Designing a Minibinder Against a Bacterial CBS Domain Protein

The target is a bacterial protein containing CBS domains. Its binding site consists of a β-strand, a neighboring helix and nearby loops.

Target sequence: MKVGKILENKTSVVFSVHIDAIVNDALQNMDEKNIGALMVIDSQENIQGIVSERDIMRNCYRNQANVKGLAIRDVMTPRAKLLVARAEDDINNLMGAMTQNHIRHIPVVNEQDKVVGMVSIGDIIKAMLKDKDYQIRHLKDYIESKYPL

Starting minibinder, 94 residues: RALRRSARVRAEVRSRDGDAKRPVELDLRRASRGWRVRARVTYTRNGFSFSGQATGFLPDVDSRSRIVRAVPRLLRLLGVELDEDDVDALLRRR

Predicted complex (target, then binder):
């Protein structure tokens, strides 16, 4: 099963912040939208990275007085280190990569490197469970049609 | 039919707080089993832009009436209130 199939079966919501904004603006958006991460974009809407609650928390002890005033570019996970998915990726391989890297949510990008959706580890698990249930029912239907009781 | 395989509609709409209009982009793309609808809203805080994007899938080919019903739900996830009549009017303008 491909990642694109998961996207066809869910609503994806992605919030973004400009790379020149400060951490306090990111925190306010995370609280207001009840989300743990924002995509970071430039003025041309190109992906520059992702900023998460964990990124900000990691920087708290390093900046005793004013973590909120830091630029998002200085605390974010930059695009060069960002793991992304594509619609054609296999969900089993993606699950392995996400699990190994402790990633719960991954952006899905197109050929122009623009975000087209978001996939969680839970979405992949749901898709895998539905696929196994289908295979089990298919085998049961085949057996019952061939060997009626 | 009035809708092509894909369409993009841009408009300014009033936010939930009612104080300012915000740019909204609706991007409608036909997929093999229905339509993908994307709504994107841009808003400004402290001189910097922020954006939200919601993408939903409509599994069926009766796309205009289903799209008109689905778009308000996507926009509410982004903090924008727009009813079906307003969406229908926006889709007609293009």
């Amino acid at each position: 099963m491909k990642v694109g199939k998961i996207l066809e079966n869910k609503t994806s919501v992605v919030f973004s912040v400009h790379i020149d904004a400060i951490v306090n603006d990111a925190l306010q958006n995370m609280d207001e939208k009840n989300i743990g991460a924002l995509m970071v974009i430039d003025s041309q809407e190109n992906i520059q990275g992702i900023v998460s609650e964990r990124d900000i928390m990691r920087n708290c002890y390093r900046n005793q007085a004013n973590v909120k005033g830091l630029a998002i570019r200085d605390v974010m996970t930059p695009r060069a280190k960002l793991l992304v998915a594509r619609a054609e990726d296999d969900i089993n391989n993606l699950m392995g990569a996400m699990t190994q890297n402790h990633i719960r949510h991954i952006p899905v990008v197109n050929e122009q490197d623009k975000v087209v959706g978001m996939v969680s580890i839970g979405d992949i698990i749901k898709a895998m469970l539905k696929d196994k249930d289908y295979q089990i029912r298919h085998l049961k239907d085949y057996i019952e049609s061939k060997y009626p009781l | 039919r009035a809708l092509r395989r894909s369409a993009r509609v841009r408009a300014e709409v009033r936010s939930r707080d009612g104080d300012a209009k915000r740019p909204v982009e609706l991007d409608l793309r036909r997929a093999s089993r229905g339509w993908r609808v994307r709504a994107r809203v841009t808003y400004t805080r402290n001189g910097f832009s922020f954006s939200g994007q919601a993408t939903g899938f409509l599994p069926d080919v009766d796309s205009r009436s289903r799209i008109v019903r689905a778009v308000p739900r996507l926009l509410r996830l982004l903090g924008v209130e727009l009813d079906e009549d307003d969406v229908d009017a926006l889709l007609r303008r293009r």

The binder's fourth strand pairs with the target strand from Ser12 to His18, while its third strand and its helix supply flanking contacts. Each candidate is made from the running best and compared with it. All structures and outcomes here are computed, and none is measured experimentally.

The first candidate changes the binder's Thr55 to Val, and it ranks about the same. Either residue, in the fourth strand, forms a backbone hydrogen bond with target Ser12. That bond does not need the threonine hydroxyl. Thr55 stays.

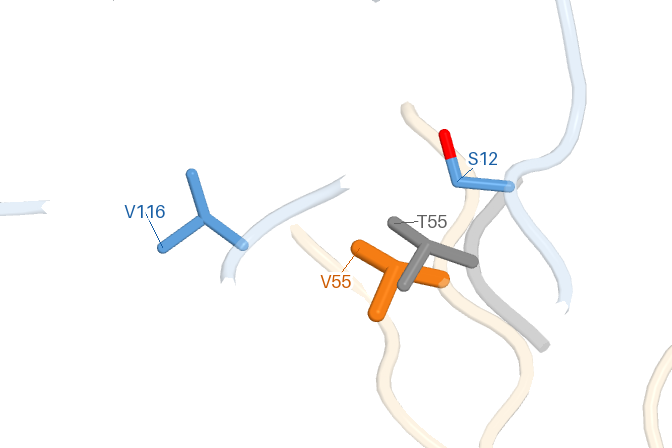
Thr55 to Val near target Ser12 and Val116, with the old side chain gray, the new one orange and target residues blue. Only one of the repeated predictions is pictured each time, with dashes for its possible hydrogen bonds; the text goes by what most predictions agree on, which may be fewer bonds.

Changing Arg40 to Lys in the third strand raises predicted affinity. Both positive side chains form a salt bridge with target Glu45, so the contacts do not explain the preference. This candidate becomes the running best.

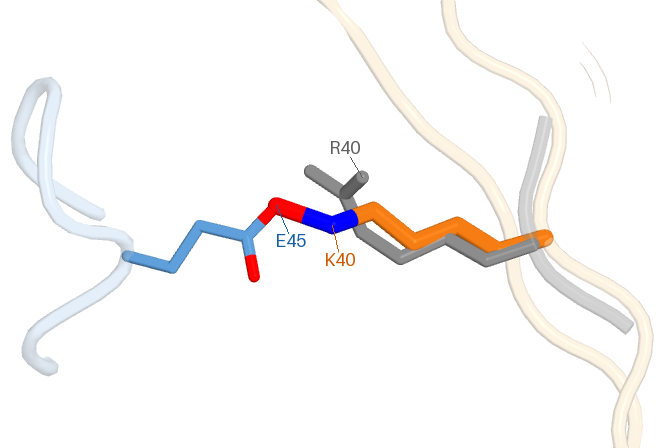
Arg40 to Lys beside target Glu45.

With Ser51 to Gln, in the fourth strand, predicted affinity is essentially unchanged. The backbone bond to target Ser16 persists, and the longer side chain reaches target Glu45, lying against it and forming a hydrogen bond. An exposed bond like this may merely replace one with water. Ser51 stays.

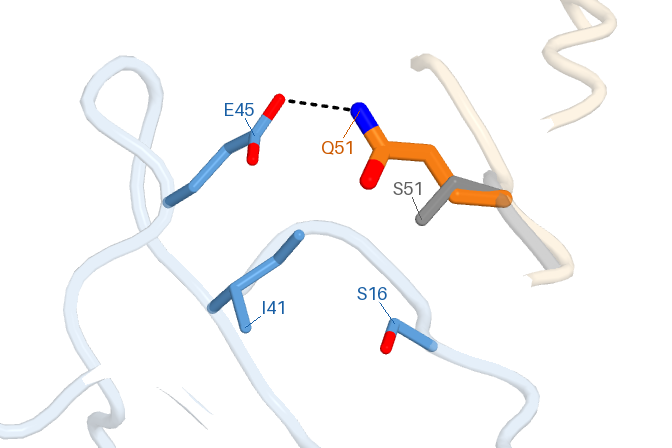
Ser51 to Gln with target Ser16, Ile41 and Glu45.

Ala54 to Arg, in the same strand, ranks far lower. The alanine only grazes target Ser12 and Val13. With arginine the binder cannot be placed reliably, so its contacts are unknown. A long, charged side chain may not fit beside the paired strands, and Ala54 is kept.

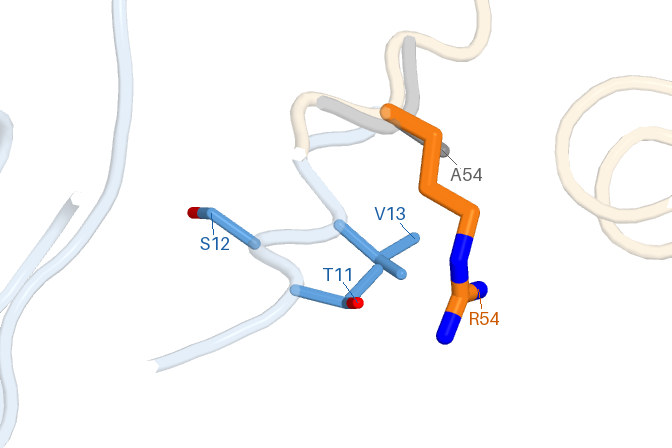
Ala54 to Arg with target Thr11, Ser12 and Val13.

In the binder's helix, Leu78 to Val gives higher predicted affinity. Leucine rests against target Phe15, whereas the shorter valine only brushes target Val13, Phe15 and Lys33 in this model. Lighter contact does not readily explain the gain, but Val78 is carried forward.

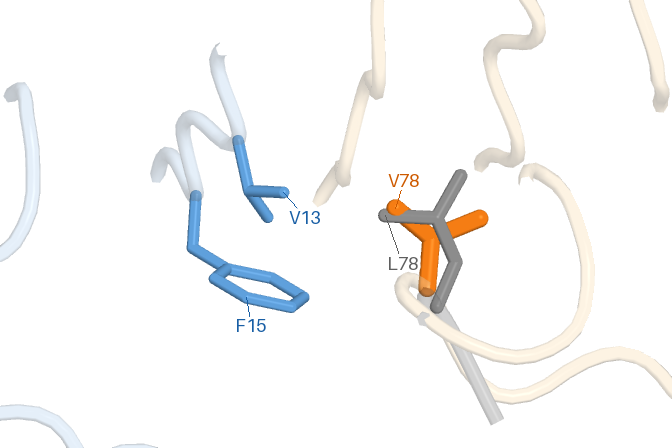
Leu78 to Val with target Val13 and Phe15.

The next candidate, Leu74 to Asn in the same helix, ranks lower. Both residues have only marginal contact with target Thr11. Elsewhere, binder Leu77 settles against Thr11, and binder Arg33 gains a salt bridge with target Glu8 while lying near the like-charged target Lys5. The loss may arise within the binder, since asparagine is polar and suits a helix less well. Leu74 stays.

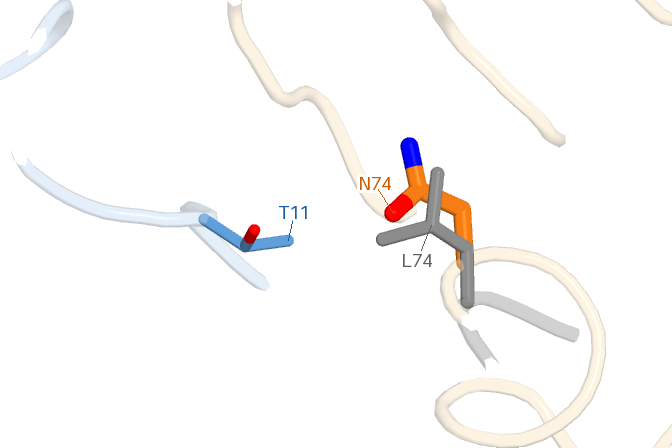
Leu74 to Asn near target Thr11.

Predicted affinity is higher with Gly56 to Ser, in the fourth strand. Glycine hardly reaches target Lys10 and Thr11. Serine fits against Thr11 and hydrogen bonds to it, and binder Arg73 gains a hydrogen bond to the same threonine. A small hydroxyl side chain appears to suit this polar loop, and Ser56 joins the running best.

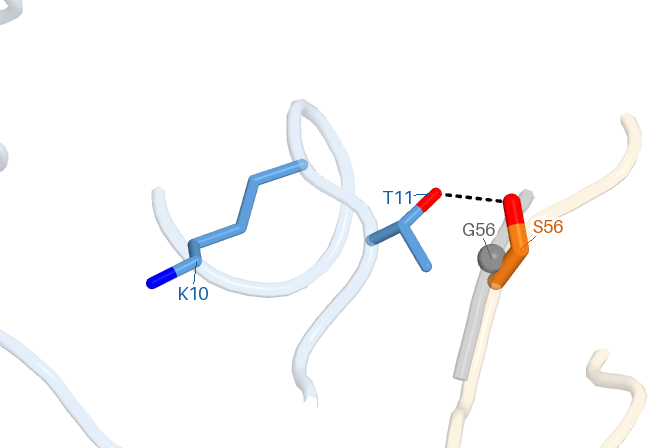
Gly56 to Ser with target Lys10 and Thr11.

Ser51 to Leu leaves the ranking about level. Leucine keeps the backbone bond to target Ser16 and leans on target Ile41 and Glu45, while binder Tyr43 loses a hydrogen bond to target Asn29. Since serine, glutamine and leucine fare alike, the backbone probably matters most here. Ser51 again stays.

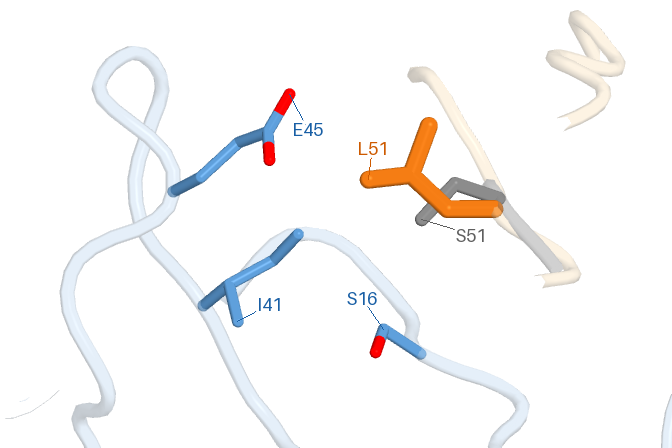
Ser51 to Leu with target Ser16, Ile41 and Glu45.

Replacing Phe48 with Arg, early in the fourth strand, makes little difference to predicted affinity. The ring lies against target His18, Asp20 and Ala21. Arginine instead runs along Ala21, Ile22 and Asp25, forming a salt bridge with Asp25. However, binder Arg45 loses contact with that aspartate and its hydrogen bond to target Gln28, and binder Asn46 loses its bond to Asp25. The gains and losses may cancel, and the substitution is not kept.

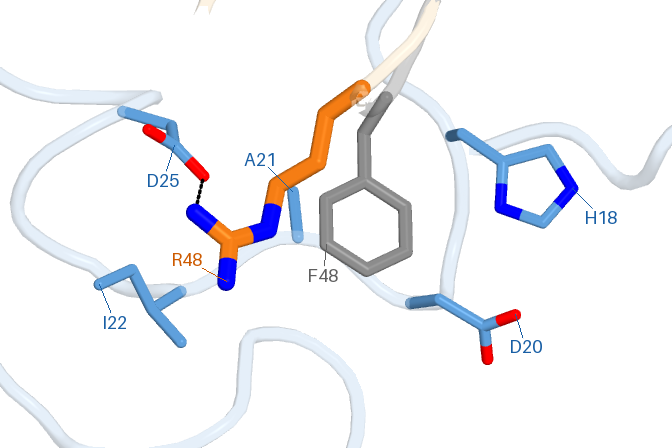
Phe48 to Arg with target His18, Asp20, Ala21, Ile22 and Asp25.

Combining Lys40 to Arg with Val78 to Leu lowers predicted affinity. Either residue at position 40 pairs with target Glu45. Val78 sits against target Phe15 in the current model, and so does leucine. The contacts leave the drop unexplained, although it agrees with the earlier single substitutions. Lys40 and Val78 remain.

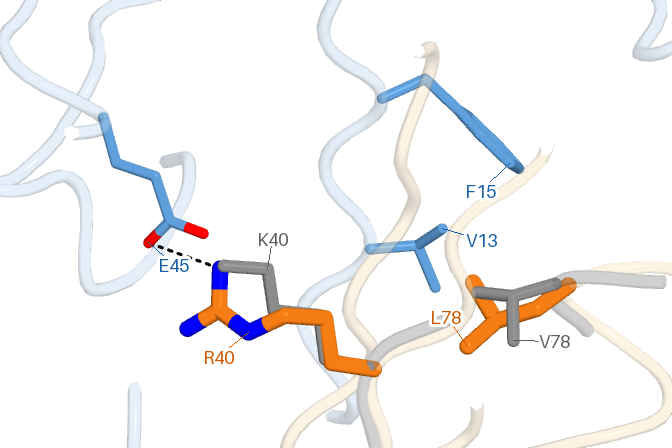
Val78 to Leu and Lys40 to Arg with target Val13, Phe15 and Glu45.

Val78 to Asn also ranks lower. Where valine meets the ring of target Phe15, asparagine only skims that ring and target Lys33. A polar amide is probably a poor partner for this aromatic surface. Val78 is kept, and the comparison with leucine suggests a preference for a compact hydrophobic residue.

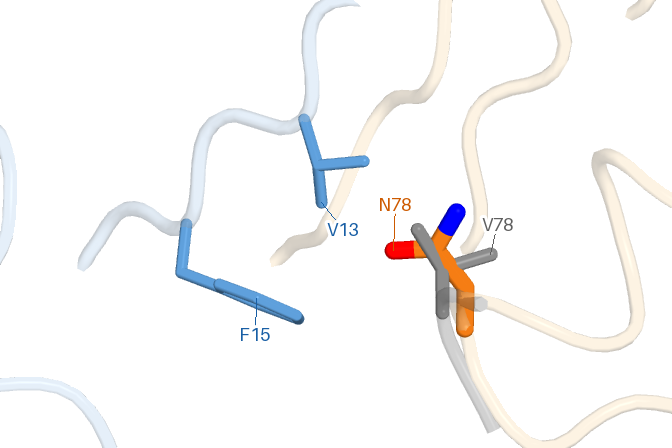
Val78 to Asn with target Val13 and Phe15.

For Gly52 to Tyr, in the middle of the fourth strand, predicted affinity is far lower. Glycine makes slight contact with target Val14 and Phe15. Tyrosine presses against target Phe15, Asn29 and Lys33 and hydrogen bonds to Asn29, but binder Tyr43 loses its bond to Asn29 and binder Val78 loses Phe15. The large ring seems to crowd out its neighbors, and it is discarded.

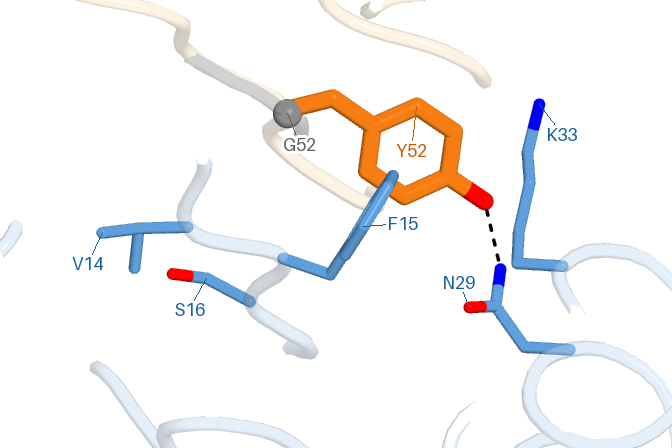
Gly52 to Tyr with target Val14, Phe15, Ser16, Asn29 and Lys33.

A candidate pairing Phe48 to Ser with Gly52 to Ala ranks higher. Ser48 gives up the ring's contacts with target His18 and Asp20, sits against Ala21 and Asp25, and hydrogen bonds to Asp25 and the backbone of Ile22. Ala52 sets a methyl group against target Phe15, which binder Val78 releases. Binder Phe50 gains target Ala26, while binder Arg45 loses its contact with Asp25 and its bond to target Gln28. Both small side chains plausibly fit their surroundings, but neither can be credited alone. Both are carried forward.

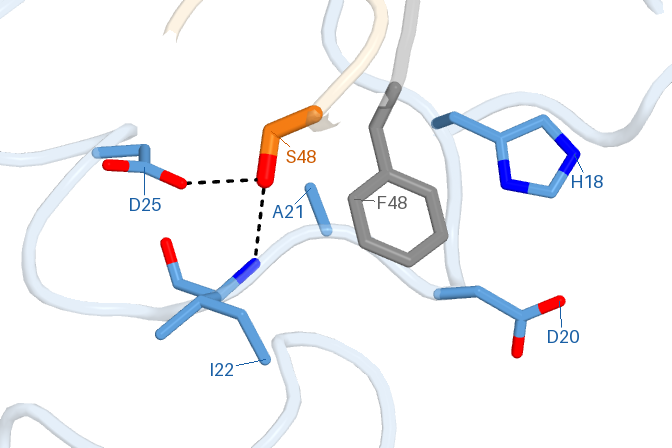
Phe48 to Ser with target His18, Asp20, Ala21, Ile22 and Asp25.

Phe57 to His, toward the end of the fourth strand, has no clear effect on rank. Either ring lies against target Glu8, so this spot appears to tolerate a more polar aromatic residue. Phe57 stays.

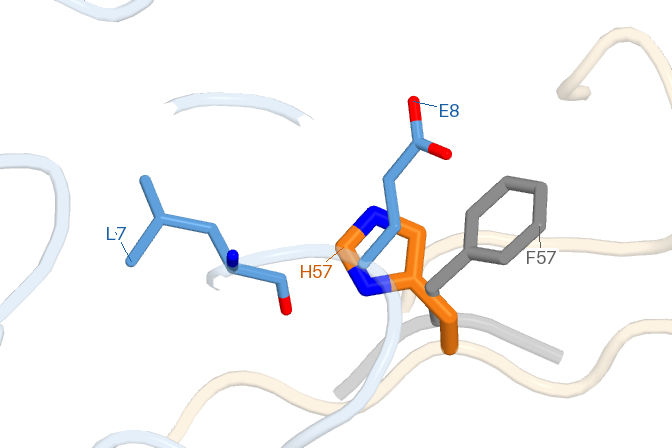
Phe57 to His with target Leu7 and Glu8.

When Ala52 to Gly is combined with Gln53 to Asn, predicted affinity is again about the same. Glycine retains only faint contact with target Phe15 and Val14. Asn53 preserves the backbone bond to Val14, but the shorter side chain loses glutamine's bond to the backbone of target Val115. Neither lost contact seems essential, though the substitutions are not tested separately. The running best is unchanged.

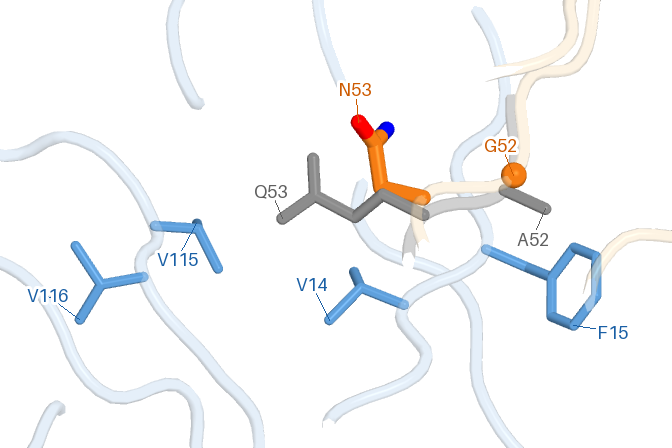
Gln53 to Asn and Ala52 to Gly with target Val14, Phe15, Val115 and Val116.

In the binder's second strand, Glu25 to Arg ranks lower. The glutamate has no lasting contact with the target, whereas arginine forms a salt bridge with target Glu45. The new contact does not account for the loss; one possibility is repulsion from binder Lys40, which pairs with the same acid. Glu25 is retained.

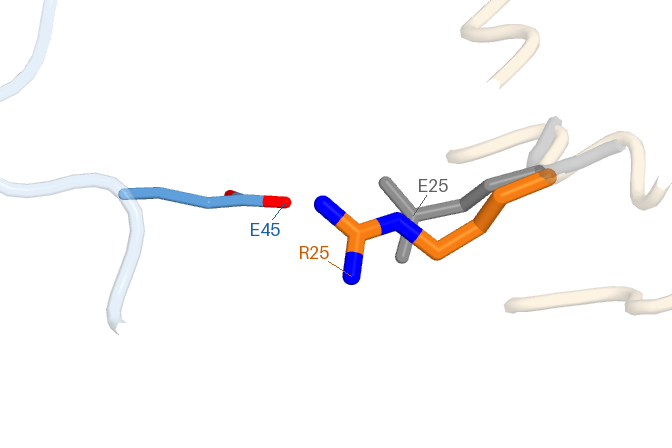
Glu25 to Arg beside target Glu45.

Predicted affinity falls with Arg45 to Ser and Arg73 to Gln together. From the third strand, Arg45 lies along target Asn29, hydrogen bonds to it and forms a salt bridge with target Glu32; serine merely grazes target Asp25 and Gln28. In the helix, Gln73 loses the arginine's bond to target Thr11. Binder Asn46 gains a bond to Gln28, but binder Tyr43 no longer rests against Asn29, and binder Ser48 loses its bond to target Ile22. The lost polar contacts probably explain the drop, which cannot be assigned to either substitution. Both arginines stay.

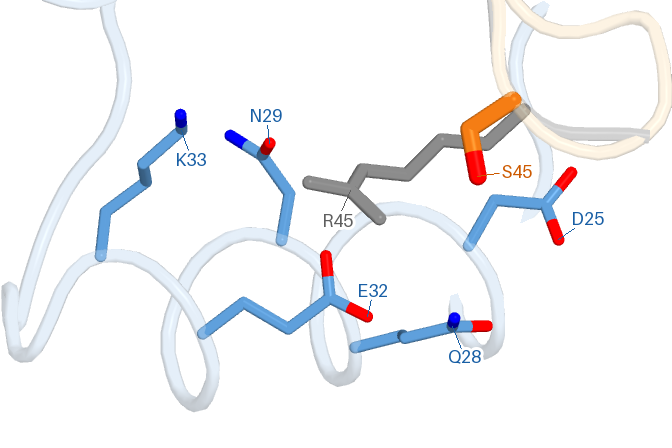
Arg45 to Ser with target Asp25, Gln28, Asn29, Glu32 and Lys33.

The best design overall carries Arg40 to Lys, Phe48 to Ser, Gly52 to Ala, Gly56 to Ser and Leu78 to Val. It ranks far higher than the start, and its interface is predicted with confidence.

Final sequence: RALRRSARVRAEVRSRDGDAKRPVELDLRRASRGWRVRAKVTYTRNGSSFSAQATSFLPDVDSRSRIVRAVPRLLRLVGVELDEDDVDALLRRR

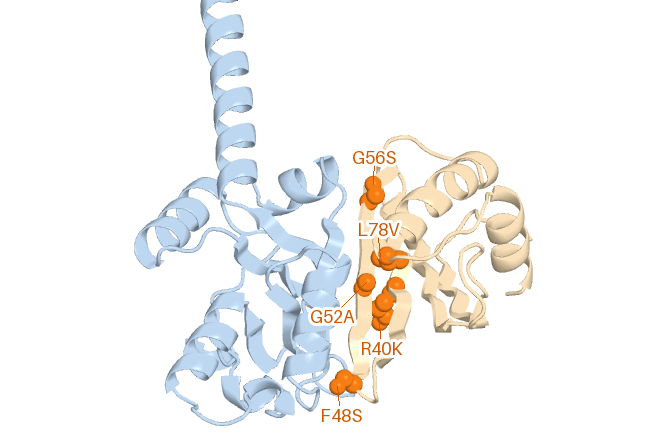
The final complex, with the target pale blue, the binder pale orange and side chains that differ from the start as orange spheres.

For this target, the predictions favor a paired strand, with the backbones of binder residues 49, 51, 53 and 55 bonding to target His18, Ser16, Val14 and Ser12. The side chains at 51 and 55 tolerate the changes tried, whereas 52 and 54 do best when small. Hydrophobic contact comes from binder Phe50 at target Val17 and Ala26, Ala52 at Phe15, and Leu77 at Val13, with valine preferred at 78.

Around this core, the favored binder side chains are polar: Ser56 and Arg73 at target Thr11, Ser48 and Asn46 at Asp25, Tyr43 and Arg45 at Asn29, Arg45 also at Glu32, and Lys40 at Glu45. The predictions argue against bulk at binder positions 52 and 54, asparagine at 74 or 78, arginine at 25, and removing Arg45 and Arg73 together.